Client: The target is a DUF4352 domain-containing protein from Arsenicicoccus: MIKYAKPLSLALFIPLIAACGSLGGTSGSMKTVTASPAPATVTVTATVTAGGAPTGEPTSTPTAAQAEAPDDPGDGHGMKMGTAFPFNNTSRLDSSETGQGTVTVIAVKDRDRCADSYCSVESGKRLFSIQVKYTGTKGEVPYNPFNWSLVDSEGQQYNEGFFQDVAMGPKLNSGDLGAGRTVKGVVSYEVPKAAKIVSVDFSNIGDWKVE

The starting design is a 94-residue minibinder: RRRRRRRRRKRKQIDNLNKRKNKARNKFAKILKKYGKGDDIVISDDDDDFLAQMEAALSKAPKNSKDGKNLRKMIEALMEKFKEIQHYIKQLLQ

Folding the sequences together gives this model.
Amino acid sequence: MIKYAKPLSLALFIPLIAACGSLGGTSGSMKTVTASPAPATVTVTATVTAGGAPTGEPTSTPTAAQAEAPDDPGDGHGMKMGTAFPFNNTSRLDSSETGQGTVTVIAVKDRDRCADSYCSVESGKRLFSIQVKYTGTKGEVPYNPFNWSLVDSEGQQYNEGFFQDVAMGPKLNSGDLGAGRTVKGVVSYEVPKAAKIVSVDFSNIGDWKVE
Amino acid sequence: RRRRRRRRRKRKQIDNLNKRKNKARNKFAKILKKYGKGDDIVISDDDDDFLAQMEAALSKAPKNSKDGKNLRKMIEALMEKFKEIQHYIKQLLQ
Repeated sequence: MIKYAKPLSLALFIPLIAACGSLGGTSGSMKTVTASPAPATVTVTATVTAGGAPTGEPTSTPTAAQAEAPDDPGDGHGMKMGTAFPFNNTSRLDSSETGQGTVTVIAVKDRDRCADSYCSVESGKRLFSIQVKYTGTKGEVPYNPFNWSLVDSEGQQYNEGFFQDVAMGPKLNSGDLGAGRTVKGVVSYEVPKAAKIVSVDFSNIGDWKVE
Repeated sequence: RRRRRRRRRKRKQIDNLNKRKNKARNKFAKILKKYGKGDDIVISDDDDDFLAQMEAALSKAPKNSKDGKNLRKMIEALMEKFKEIQHYIKQLLQ
């Protein structure tokens, strides 16, 4: 059954054209609403009490051995790769209900060229790709590739290119994500070969360091 | 107050997406030039006409040559991305 089955689901409108292959990849669930989440919602950490002894030094070791505490997103800037960043969004103009979820940059891949012979990266450029994950926790959370950008060491920002790194995984489509669900996808960028990519930006409200 | 701030953010997003559509036009021109197909075509600034131009180029691309297959796949990828951008703009305007 198609969650994007509403007649205007973006990814479903394009699958026939995606017969070109790599950019048409497997579509995730989607309905789309864009908004910059408010940074103020970041302070709520879903702290696991079982493993998360508060700062108390050990008089007795909690039994939650082996559980690593999730990395703290802080104010959402300079996050370590893999850090989940909470955000709020609303899918409707008239609704007071706000969709809630997290976004995470899972991985990056910096390639000199595409994995596919038809993917034409411009002369003097390379393909830099990110894999991101959305998790919905309340309401509907919109997702799309257009909220993601790269920043280089000179402060130059790069938006998604038109070709996909198919070897890294399926592309990130657009849609809406219900509570309790997850979507992952790849966003690919053409960047100058000389550019040093230092961060991945989400909607100007959160960014992850590139090592 | 909140509605004005949200409308302003949406407007900036739509402006950025319109710039992305123009980059798609530039990319299409470069693709056609790469395959020797760009001499006669003035890329339209109308979205529907531009899509029709890409569809026409797609249908003319040879199906059985390496260059034709690559040209077809590049145009298909560009058309898909352009339509994704259009759809997202429409959702922002709802």

Where does it sit?

Consultant: Its first and third helices cover the target's aromatic Y118, F146, F162 and F163, along with the charged E122, E160, K171 and E190. Every structure and binding verdict here comes from prediction rather than measurement.

Client: In your view, is the design with M74I and K83M a gain or a loss for binding?

Consultant: Neither; the prediction is a wash, so the starting design remains the incumbent. In helix 3, M74 rests against target Y118, S120 and F163, whereas isoleucine keeps only F163. Position 83 goes from no stable contact to grazing target F13.

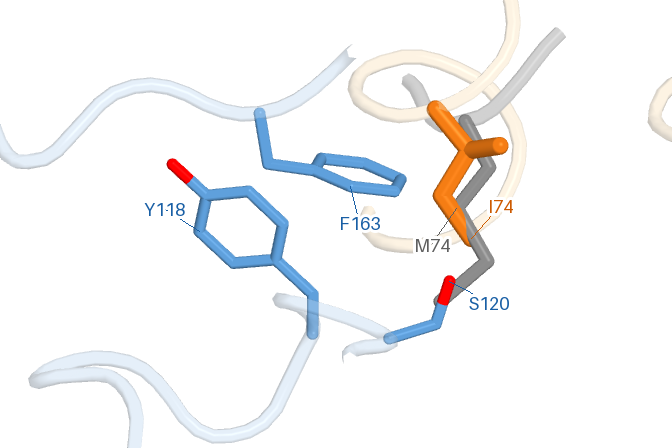
M74I beside target Y118, S120 and F163, with the old side chain gray, the new one orange and target residues blue. In every panel, a dashed line is a polar contact in that particular model; the text goes by what most predictions agree on, which may be fewer bonds.

Client: Do N70D and I85L leave binding intact?

Consultant: Yes, and they are predicted to improve it, so both carry forward. Both lie in helix 3. D70 keeps asparagine's contact with target Y118 and adds a hydrogen bond to S117, a natural partner for a carboxylate. Leucine, like isoleucine, meets target F146. The binder also shifts, so the credit is uncertain.

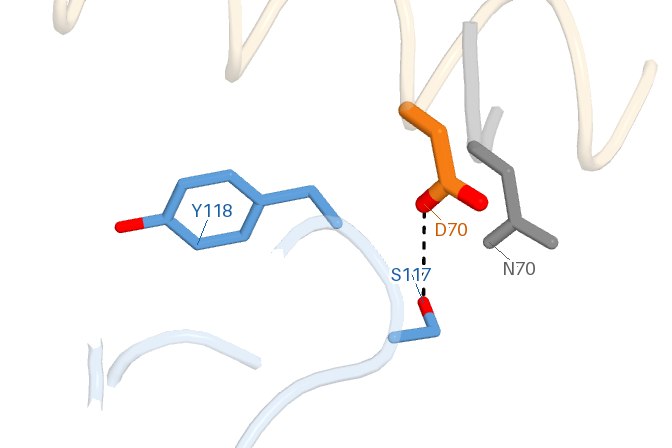
N70D beside target S117 and Y118.

Client: Suppose L17Y and R20W were present. Would this be a poorer binder?

Consultant: Yes, a poorer one, as modelled. In helix 1, position 17 loses target F146. W20 lies against target F146 and F162 but lacks arginine's salt bridge to E160, which aromatic bulk may not repay.

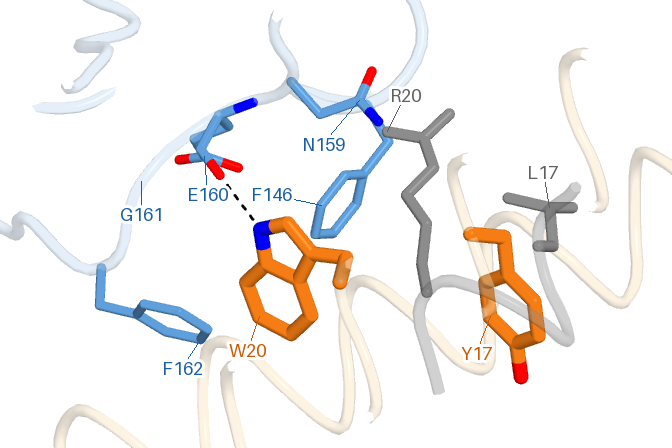
L17Y and R20W near target F146, E160 and F162.

Client: Is K73E deleterious to binding?

Consultant: Yes, it is predicted to be deleterious. Either side chain touches target Y118 from helix 3, but only lysine forms a salt bridge with target D116. Reversing the charge probably turns attraction into repulsion.

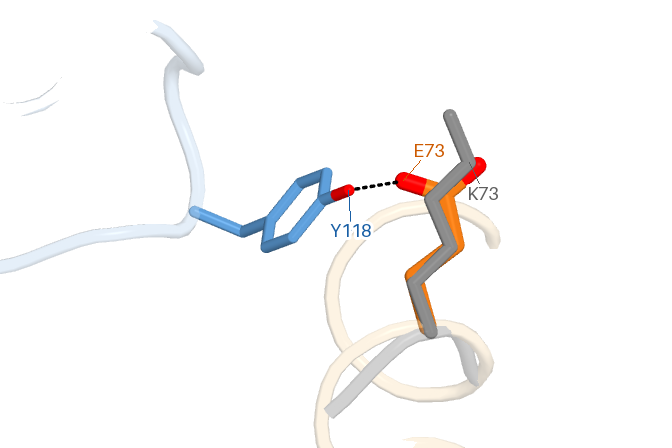
K73E beside target Y118, with the old binder laid onto the new pose.

Client: Would you call Q13M with K83I a gain or a loss?

Consultant: A predicted gain, and this design becomes the incumbent. Position 13, in helix 1, trades a faint touch on target N147 for one on L93, while position 83 has no stable partner before or after. The pose moves, but these contacts don't explain the improvement.

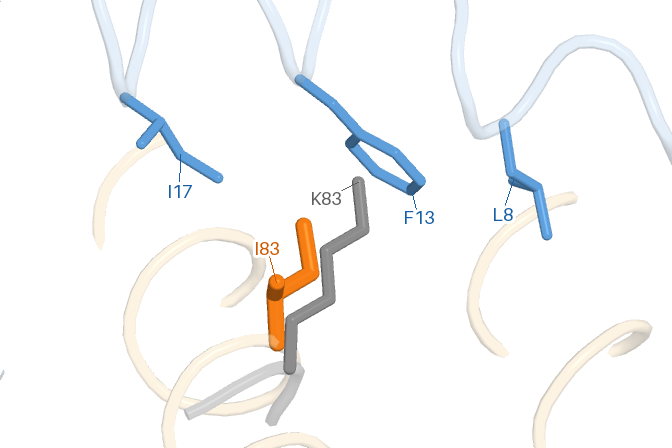
K83I with target L8, F13 and I17.

Client: Does binding survive A77Y and H87F?

Consultant: No, predicted binding is severely impaired. In the incumbent's helix 3, A77 sits against target F163 and H87 has no regular partner. The new design cannot be placed reliably, so it is only an inference that tyrosine overfills alanine's space.

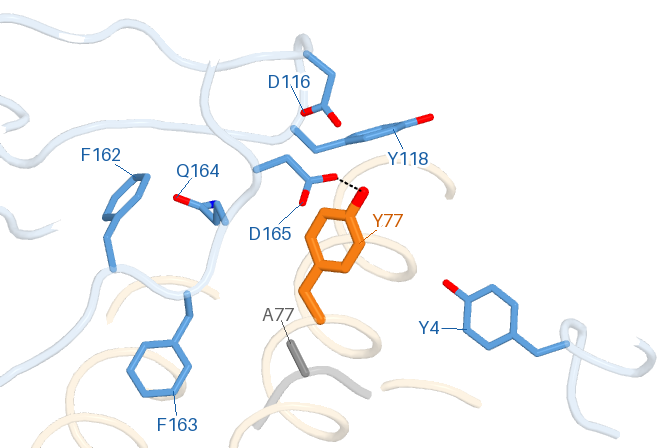
A77Y amid target Y118, F162, F163 and Q164.

Client: Suppose the design carried K23L and K73E. Would it bind more poorly?

Consultant: Yes, far more poorly, by prediction. K23, in helix 1, lies against target F162, which leucine only brushes, and E73 again forfeits the bridge to target D116. K73E alone costs less on the earlier incumbent, suggesting that K23L adds harm.

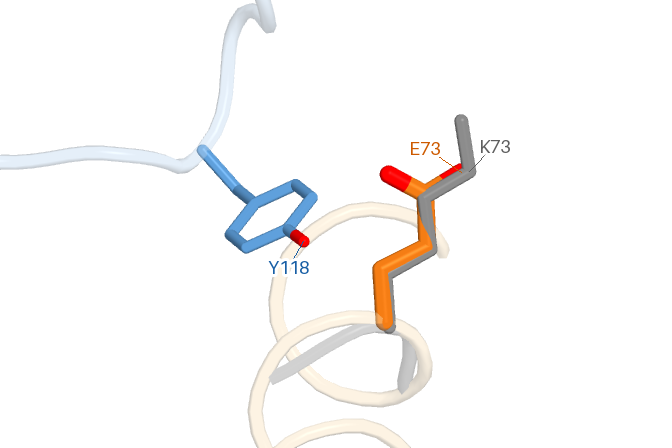
K73E and target Y118, with the old binder superimposed on the new pose.

Client: Is L85I deleterious?

Consultant: No, it is computed to be neutral, and the incumbent keeps leucine. Both isomers cover target F146. This reversal hints that N70D matters more in the earlier pairing with I85L.

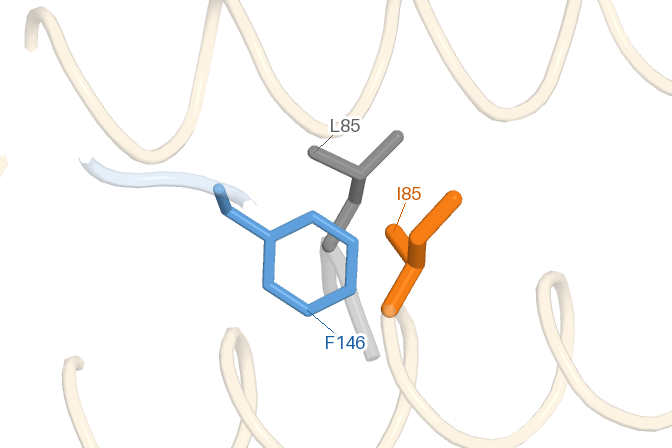
L85I beside target F146.

Client: Are D48Y and L85N together a gain or a loss?

Consultant: A large predicted loss. Beforehand, D48 in helix 2 has no lasting target contact and L85 meets target F146; afterward, no dependable pose emerges. A polar amide plausibly suits that ring less than leucine or isoleucine does, though D48Y may contribute.

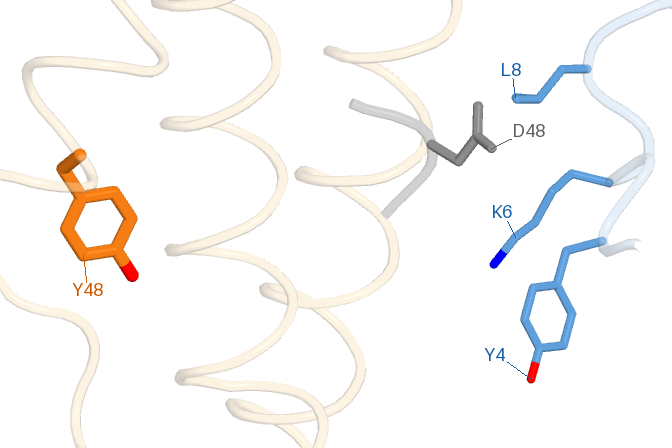
D48Y near target Y4, K6 and L8, with the variant laid onto the earlier design's pose.

Client: Does K81M leave binding intact?

Consultant: Yes, and it improves predicted binding, so it joins the incumbent. In helix 3, lysine touches target F146 and F162 and hydrogen-bonds to the G161 backbone. Methionine gives up that bond, keeps both rings and adds target Q164. A flexible, uncharged chain is probably easier to bury there. As the pose adjusts, binder R6 and R9 also reach target L93.

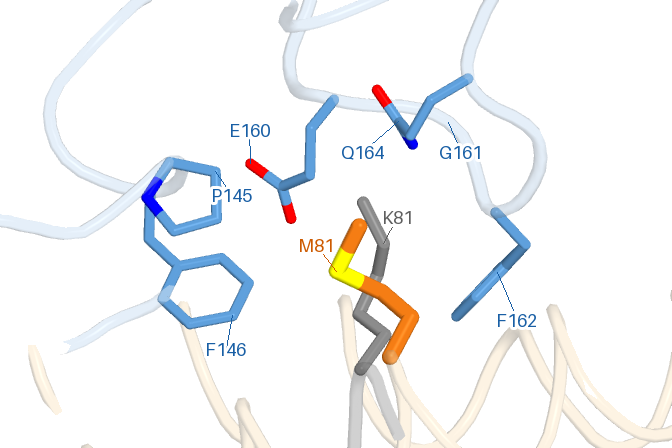
K81M among target F146, G161, F162 and Q164.

Client: Suppose A24Q were present. Would the binder be poorer?

Consultant: Yes, much poorer in the prediction. This helix 1 position still touches target F162, but the binder shifts, separating its R9 from target L93 and its Y88 from target D94. Glutamine may be too large for so close an approach.

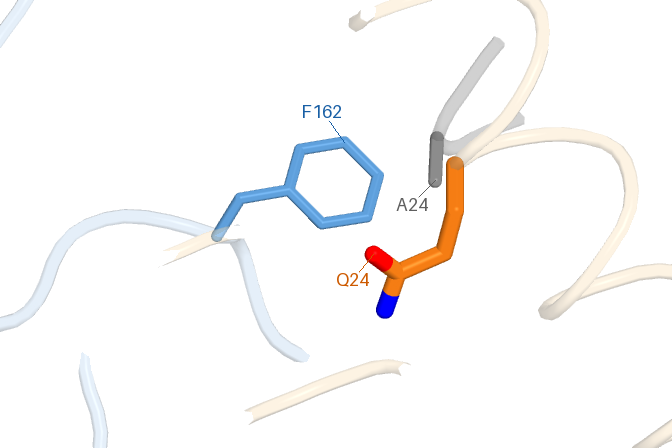
A24Q beside target F162.

Client: Is R9F with D70R deleterious?

Consultant: Yes, deleterious as modelled. Position 9, in helix 1, retains target L93. R70 retains target Y118 but loses aspartate's hydrogen bond to S117, and binder K66 loses its bond to that serine too. Those losses may be responsible, although neither substitution is isolated.

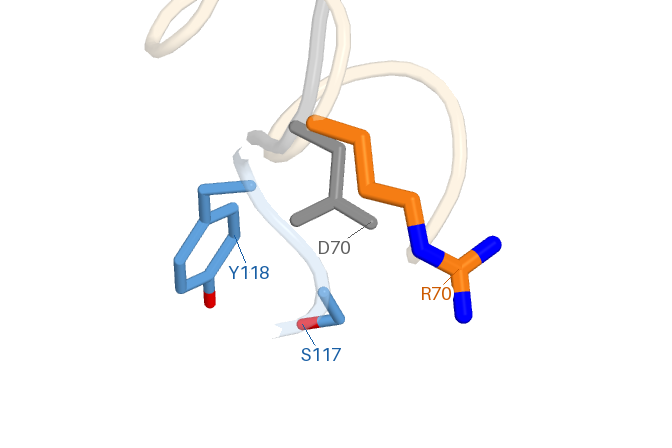
D70R beside target S117 and Y118.

Client: Is the design with K30H and Y88N a gain or a loss?

Consultant: A loss, the prediction says. In helix 1, H30 gives up lysine's salt bridge with target E122. In helix 3, N88 still touches target N144 and F146, but swaps tyrosine's hydrogen bonds to target D94 and N147 for ones to N144 and S174. Shorter reach at either position could matter.

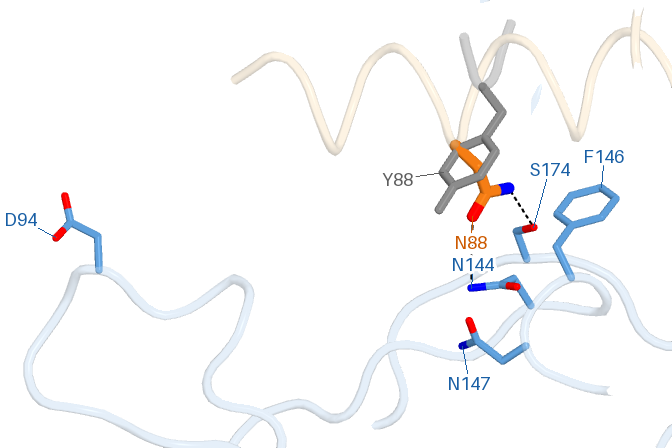
Y88N among target D94, N144, F146, N147 and S174.

Client: Do R20Y and E80M leave binding intact?

Consultant: No, they are expected to impair it greatly. Binder R20 pairs with target E160, and E80, in helix 3, with target K171. Tyrosine offers aromatic packing and backbone hydrogen bonds, while methionine merely skims target N173. Apparently these do not replace the salt bridges.

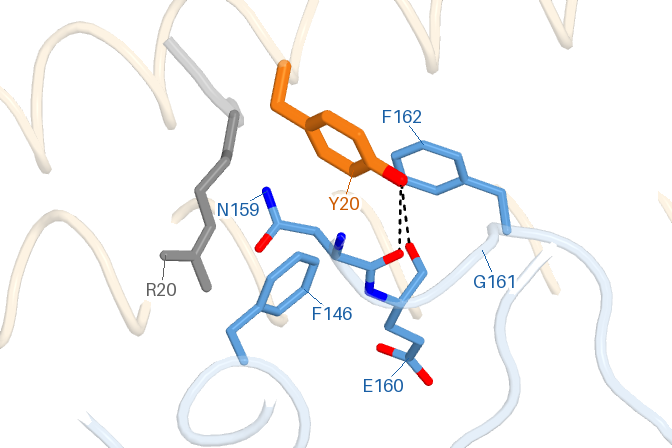
R20Y near target F146, N159, E160 and F162.

Client: With R20N and A24I, would this become a poorer binder?

Consultant: Yes, a far poorer one, as computed. N20 loses arginine's hold on target F146, N159 and E160. I24 still meets target F162 but, like glutamine, may crowd it. Either change could account for the drop.

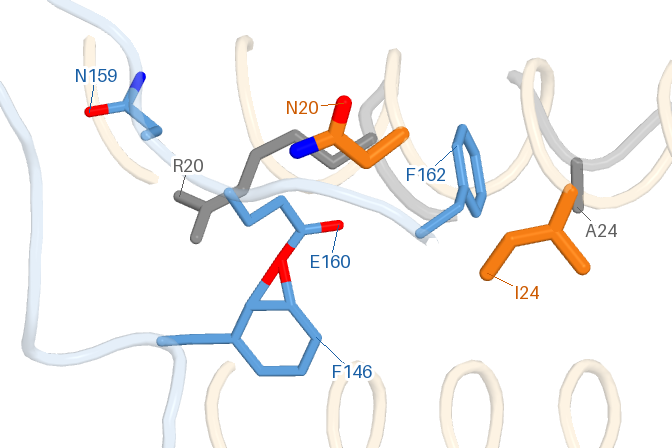
R20N and A24I near target F146, N159, E160 and F162.

Client: Are R20L and K27W deleterious?

Consultant: Yes, strongly so in the prediction. L20 touches target F146 but cannot pair with E160. Farther along helix 1, W27 lies against target G161 and F162, surrendering lysine's contact with target F163, hydrogen bond to the S120 backbone and salt bridge to E190. Hydrophobic contact seems a poor exchange for these charged links.

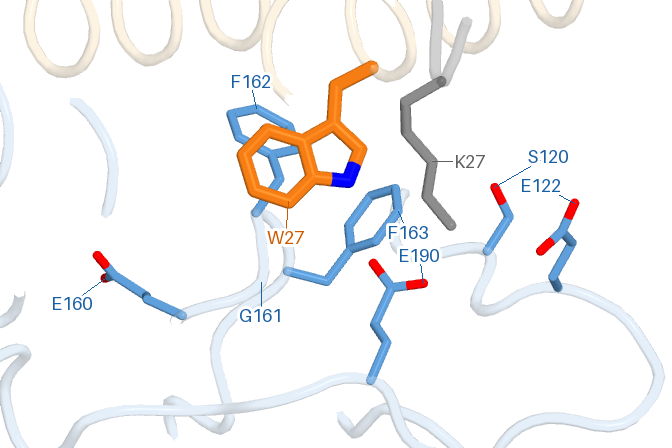
K27W among target S120, G161, F162, F163 and E190.

Client: Would you judge R20K with D48G a gain or a loss?

Consultant: A large predicted loss. The binder adopts a different pose, with K20 touching target F146 and bonding to the E160 backbone without arginine's salt bridge. Positive charge alone may be insufficient. However, glycine could also destabilize helix 2, even though D48 only grazes target Y4 and G48 has no stable contact.

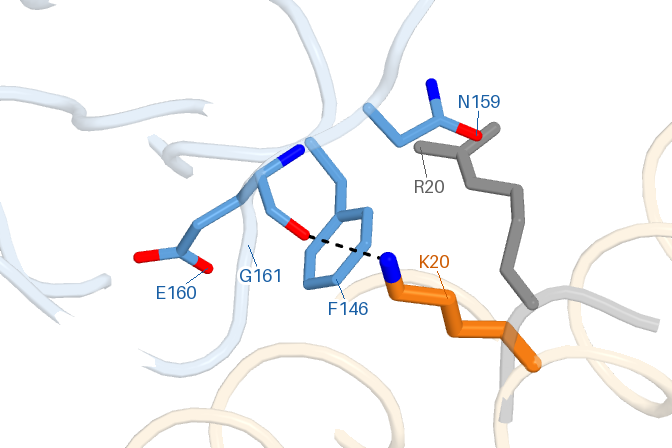
R20K near target F146, N159, E160 and G161.

Client: Which design is best overall?

Consultant: The incumbent carrying Q13M, N70D, K81M, K83I and I85L, which has a confidently modelled interface and is predicted to bind far better than the start: RRRRRRRRRKRKMIDNLNKRKNKARNKFAKILKKYGKGDDIVISDDDDDFLAQMEAALSKAPKNSKDGKDLRKMIEALMEMFIELQHYIKQLLQ

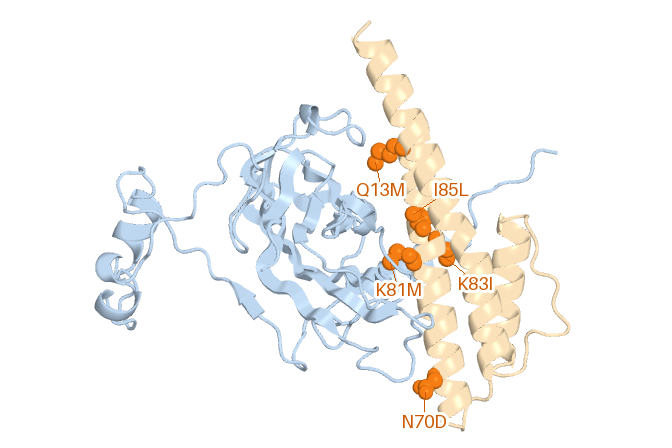
The final complex, with the target pale blue, the binder pale orange and side chains that differ from the start as orange spheres.

Client: What does this target want from a binder?

Consultant: The predictions favor nonpolar side chains against the target's F146, F162 and F163: methionine at binder position 81, leucine or isoleucine at 85, and small alanine at 24 and probably 77. Binder M74 and L78 fill out that patch.

Around it, they favor matched polar partners: binder R20, K27, K30 and E80 with target E160, E190, E122 and K171 respectively, binder D70 with target S117, and binder Y88 with target D94 and N147. These preferences come from paired substitutions, so each is less certain individually.

They disfavor extra bulk at binder position 24 and negative charge at 73, and probably also a polar residue at 85, replacing R20, or trading salt bridges for hydrophobic contact.